Substitutions in a minibinder directed at chemotaxis protein CheY

The target is chemotaxis protein CheY from Idiomarinaceae.

Target sequence: MRKVLIADDDFISLEVLKAMLANFEVSILTAMTGEEALNLAGEAPVLIFLDYEMPDMSGAEVCQELRQSDMHKNTPVIAITSHQSASEMSACREAGMNATLHKPVSPEALSELMTEYL

Starting sequence of the 71-residue minibinder: SLQSERNMAEIREAFAIVADAIMSLNGPDGQEKYRKALDRVRESLKKDFSDLEKSRLRSLIDLLDMFFENQ

The two are predicted to dock like this:
Amino acid sequence: MRKVLIADDDFISLEVLKAMLANFEVSILTAMTGEEALNLAGEAPVLIFLDYEMPDMSGAEVCQELRQSDMHKNTPVIAITSHQSASEMSACREAGMNATLHKPVSPEALSELMTEYL
Amino acid sequence: SLQSERNMAEIREAFAIVADAIMSLNGPDGQEKYRKALDRVRESLKKDFSDLEKSRLRSLIDLLDMFFENQ
């Protein structure tokens, strides 16, 4: 079964997103820090969701590291954000992130992304 | 411990019920699932959970209300 990685330092956000993703035929890898997400990326997820604000690394910094590997050079990476500041959006784009989701993650927005990237 | 495992299982079930309600937001059963999810989380809040666990359960109510009150 294809794997999806989700990373968010907020327990509620993480577990709700995991439960929402249960409606899709994927197995879910969960991380609560950027370093944990980088470690789990080695399990070859085909789609990665990263909360932008995590205590150790931003989602953009995690994506920048992912893009250094051949494994994740082209893996779809989605930023999850509560803010849409110009600096955050620029950082996401420069890191090679493919799209953004605004919190709270709506069912419609999630379904559209899963259809597009999975 | 057995009690800790039961507490975690109940909280994960509450997350699943809340997510199912949210995923059904615009469906014909959305309001029924919203009420059911609210009742389920409120019943869990009556149980002997830690302050952290109760805070998580209360956050689920806030999330449900955020999606369904903005209809």

All structures and outcomes described here come from a structure prediction model, and none has been tested experimentally.

The starting design serves as the first template, the design against which a variant is compared. Substitution A19Q, in binder helix 1, is predicted to weaken binding greatly. The original alanine rests against target A19 and M20, whereas the glutamine variant cannot be placed reliably on the target. A longer, polar side chain probably fits poorly against this nonpolar patch, and the alanine is kept.

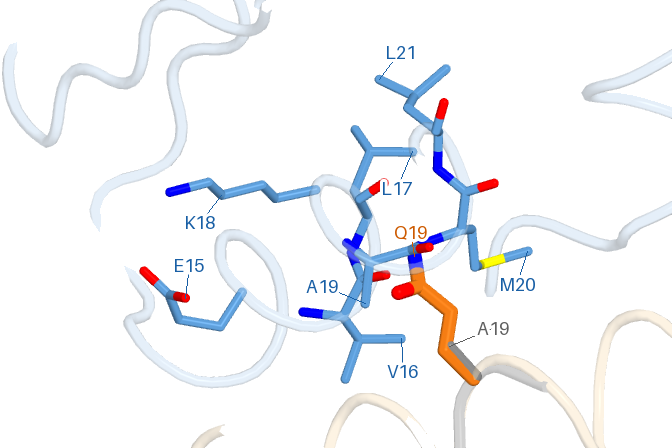
A19Q overlaid on the template pose near target V16, A19 and M20, with the old side chain in gray, the new one in orange and target residues in blue. In every panel, a dashed line is a polar contact in that particular model; the description keeps to bonds found in a majority of the models.

A variant combining I22V in helix 1 with R56M and F67H in helix 3 is predicted to bind worse. In the template, binder I22 contacts target P107, binder R56 lies against target F11 and I12, and binder F67 covers target P104, V105 and S106. The variant has no dependable binding mode and is dropped. Reduced nonpolar coverage of the target loop may contribute, but the substitutions cannot be judged separately.

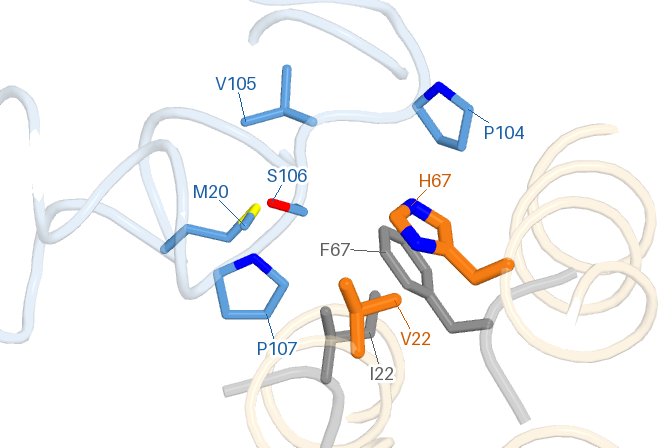
F67H and I22V beside target M20 and the loop from P104 to P107.

M23I, in helix 1, is predicted to destabilize the complex severely. The methionine reaches target M20 and P107, but with isoleucine the position of the binder becomes uncertain. A shorter, β-branched side chain may lack the reach and flexibility to span these residues. The template retains methionine.

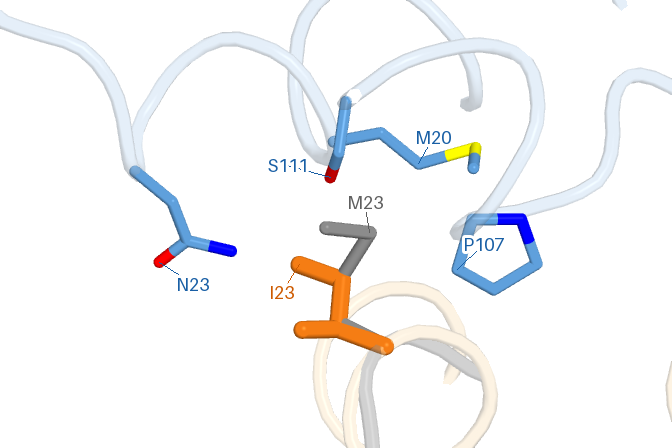
M23I overlaid on the template pose near target M20, N23 and P107.

With F15I, also in helix 1, predicted binding is much stronger. The phenylalanine contacts target F11, I12 and E15; the isoleucine gives up F11, keeps I12 and E15, and adds V16. Elsewhere, binder I22 gains target M20 and binder L60 gains target I12, while binder A19 loses target M20. These shifts suggest that removing the bulky ring lets the binder settle more snugly against the target helix. This variant becomes the template.

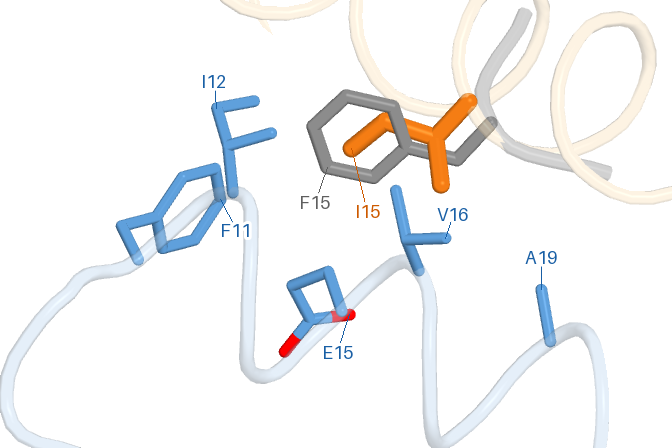
F15I among target F11, I12, E15 and V16.

The helix 3 substitutions R56H, M66T and F67L together are predicted to improve binding. Binder H56 still meets target F11 and I12, and binder T66 still meets target P104. Binder L67 keeps target P104 and S106 but no longer reaches V105. New contacts form between binder L25 and target P107 and between binder L63 and target P104. Smaller side chains may allow a closer approach to the target loop, although no single substitution can be credited. All three are carried forward.

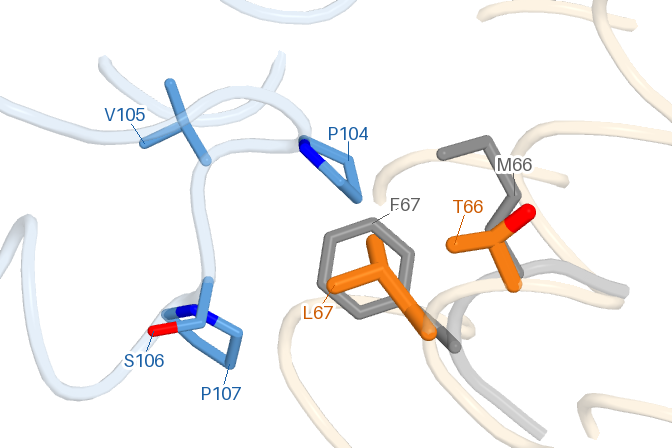
F67L and M66T beside target P104, V105, S106 and P107.

Pairing A19G with M23Q is predicted to impair binding markedly. Binder A19 sits against target A19, whereas the glycine only grazes target A19 and M20. Binder M23 spans target M20, N23 and P107 in this template; the glutamine retains only M20, forming a hydrogen bond to its backbone. That bond apparently does not make up for the lost packing, and glycine may also make helix 1 less stable. Neither substitution is kept.

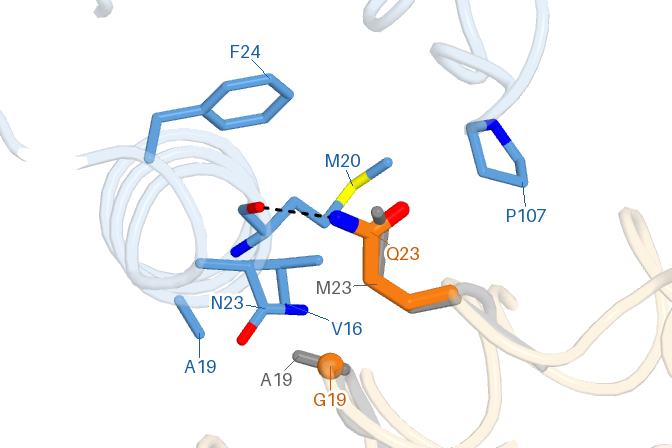
M23Q and A19G near target A19, M20, N23 and P107.

Predicted binding is much weaker for the variant carrying A19L, H56M and S59W. Binder L19 adds target M20 to the existing contact with target A19, binder M56 preserves contact with target F11 and I12, and binder W59 extends beyond target I12 to S13 and V16. However, binder I22 loses target M20, and binder M23 loses target M20 and N23. The added bulk at positions 19 and 59 plausibly props the binder away from the target. The template is unchanged.

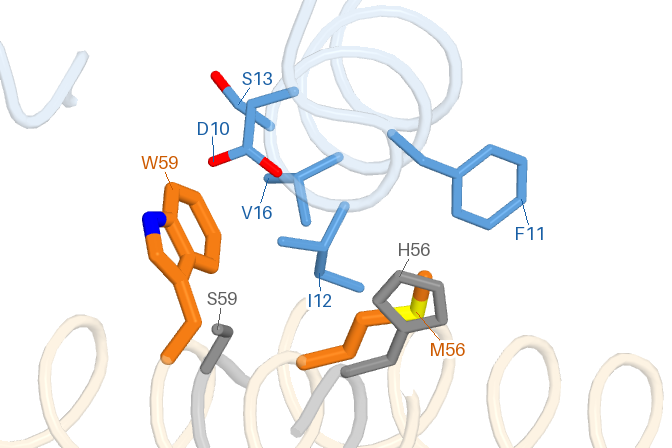
S59W and H56M beside target F11, I12, S13 and V16.

R12Y, H56Y and L60H in combination are predicted to destabilize the complex greatly. In the template, binder R12 in helix 1 lies against target F11 and forms a salt bridge with target E15. Binder H56 contacts target F11 and I12, and binder L60 also meets target I12. The variant yields no reliable complex and is set aside. Loss of the charge pair and a polar ring facing target I12 are both possible causes.

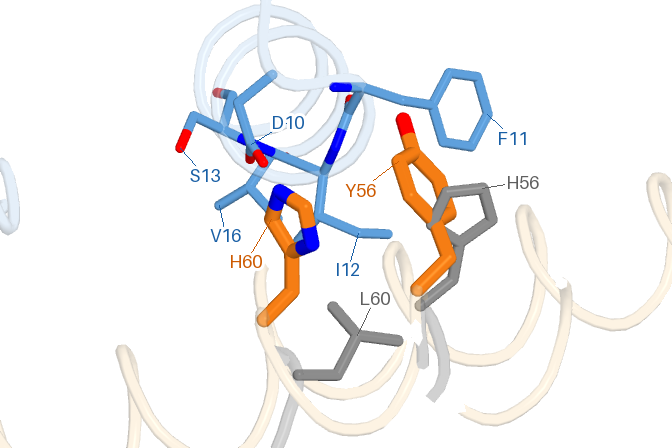
H56Y and L60H overlaid on the template pose near target F11, I12 and V16.

The variant with M23Y, N26T and L60F is predicted to bind far worse. It alters the methionine spanning target M20, N23 and P107, a loop asparagine that hydrogen bonds to target E108, and the leucine against target I12. Its placement is too uncertain to assign new contacts. Rigid aromatic rings may crowd sites that suit slimmer side chains, and the hydrogen bond may be lost. None of these substitutions is retained.

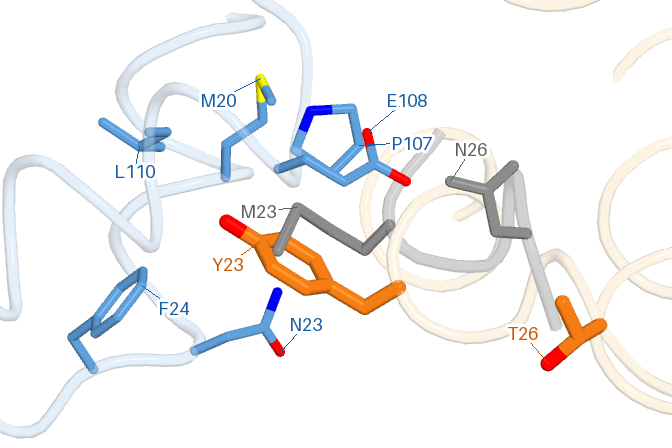
M23Y and N26T near target M20, N23, P107 and E108.

L25I, E32K and K36Q leave predicted binding about the same. At binder loop position 25, isoleucine contacts target P107 as leucine does. Binder positions 32 and 36, in helix 2, have no persistent contact with the target before or after substitution, which probably explains why their changes in charge are tolerated. The template stays as it is.

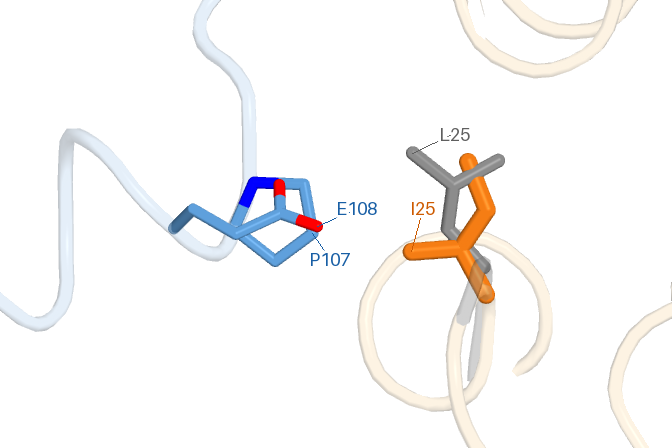
L25I beside target P107 and E108.

Introducing I15K, I22K and L60K is predicted to weaken binding sharply. Binder I15 normally contacts target I12, E15 and V16, binder I22 contacts target M20 and P107, and binder L60 contacts target I12. With the lysines, no well-defined binding mode emerges. Burying charged groups against this largely hydrophobic surface is likely to be costly, even with target E15 nearby, and the variant is discarded.

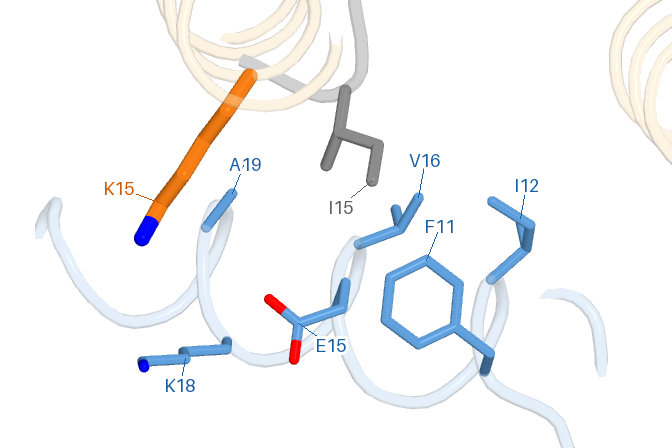
I15K overlaid on the template pose among target I12, E15 and V16.

For S59K, in helix 3, predicted binding is essentially unchanged. The lysine keeps the serine's contact with target I12 and adds a salt bridge to target D10. A charge pair accessible to water often gains little once desolvation and lost side-chain freedom are paid for, which may be the case here. Serine remains in the template.

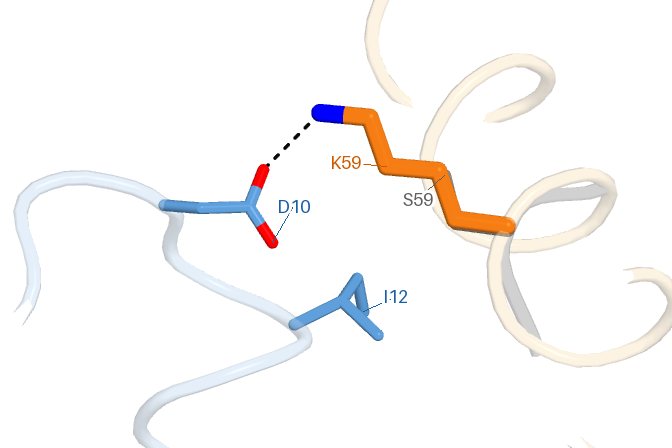
S59K beside target D10 and I12.

Together, I15F and I22L are predicted to impair binding severely. The template's I15 fits against target I12, E15 and V16, and its I22 against target M20 and P107, but the variant cannot be positioned with confidence. The result agrees with the earlier preference for isoleucine over phenylalanine at binder position 15, although the altered branching at position 22 may also matter. Both isoleucines are kept.

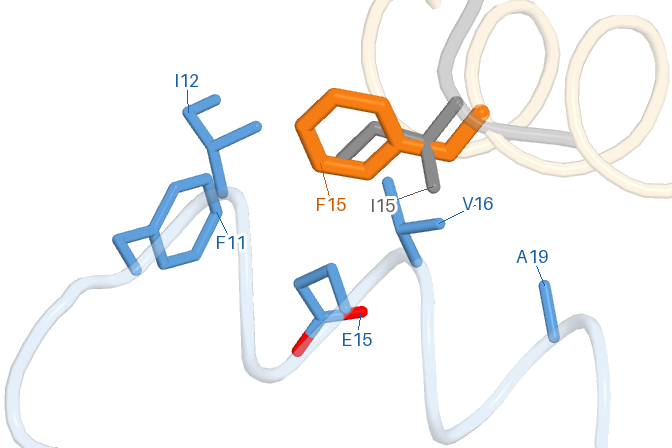
I15F among target F11, I12, E15 and V16.

A variant bearing R12K, L60F and L67A is predicted to bind much worse. The substitutions affect the salt bridge to target E15, the contact with target I12, and the coverage of target P104 and S106, respectively. No trustworthy arrangement is obtained, so the cause is unresolved. Lysine preserves the charge, but phenylalanine may be too large and alanine too short for their sites. The variant is not carried forward.

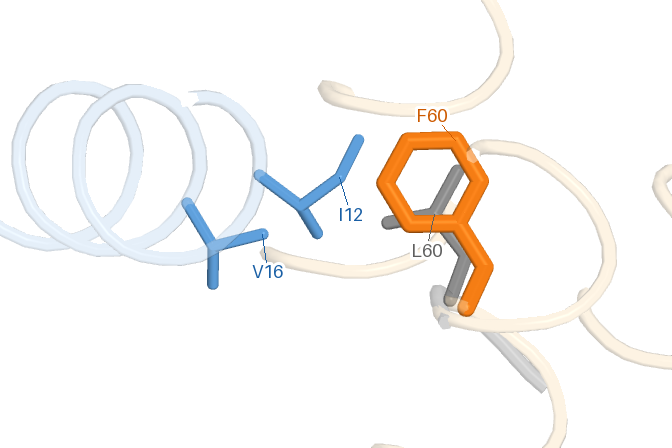
L60F beside target I12 and V16.

With I15V, E32K and L67F, the binder is predicted to bind about as well as the template. Binder V15 keeps target E15 and V16 but loses I12, and binder K32 makes no lasting contact. Binder F67 adds target V105 to P104 and S106, while binder L25 loses target P107. The substitutions may each be nearly neutral, or their effects may cancel. The template is retained.

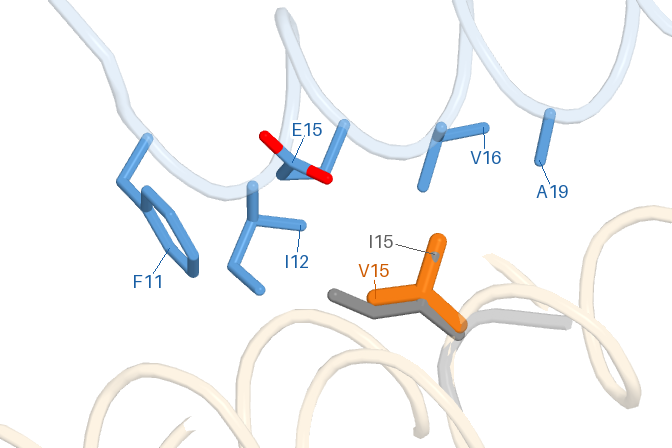
I15V among target I12, E15 and V16.

H56W and L63I, both in helix 3, are predicted to stabilize the complex. The tryptophan contacts target F11 and I12, as the histidine does, while binder I63 keeps target P104 and loses the leucine's contact with target V16. The contact partners alone do not explain the gain. The larger indole ring may cover target F11 and I12 more fully, but neither substitution is tested alone. Both are adopted.

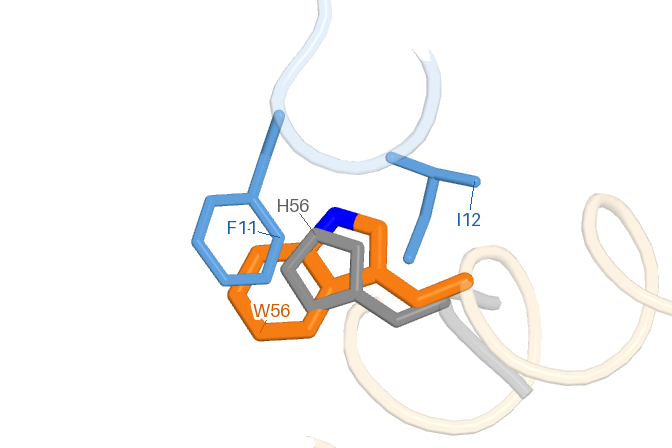
H56W beside target F11 and I12.

This variant is the best design overall. It carries F15I, R56W, L63I, M66T and F67L relative to the starting design and is predicted to bind far better, with a confidently modelled interface.

Final sequence: SLQSERNMAEIREAIAIVADAIMSLNGPDGQEKYRKALDRVRESLKKDFSDLEKSWLRSLIDILDTLFENQ

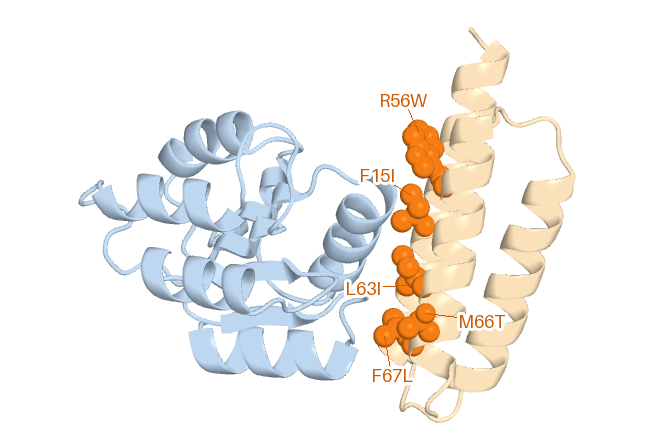
The final complex, with the target in pale blue, the binder in pale orange and side chains that differ from the starting design as orange spheres.

The predictions favor a mostly nonpolar binder face that covers both the target helix from F11 to N23 and the target loop from P104 to P107. On binder helix 1, they favor a compact, branched side chain at position 15 against target I12, E15 and V16. Isoleucine here gives the only improvement traced to a single substitution, and valine is tolerated in combination. They also favor alanine at binder position 19, opposite target A19, and isoleucine and flexible methionine at positions 22 and 23, across target M20 and P107. At the ends of this face, binder M8 meets target F11, binder R12 pairs with target E15, and leucine or isoleucine at binder position 25 meets target P107.

On binder helix 3, the favored set is tryptophan at position 56 over target F11 and I12, leucine at position 60 against target I12, and I63, T66 and L67 around target P104, although these preferences rest on combined substitutions. The predictions argue against phenylalanine at binder position 15, glutamine at 19 and isoleucine at 23. Less directly, they disfavor glycine or leucine at 19, glutamine or tyrosine at 23, rings at 60, and lysines in the hydrophobic center of the interface. An added salt bridge to target D10 and charge changes on binder helix 2 show no evident benefit, so close fit appears to matter more to predicted binding than additional polar contacts.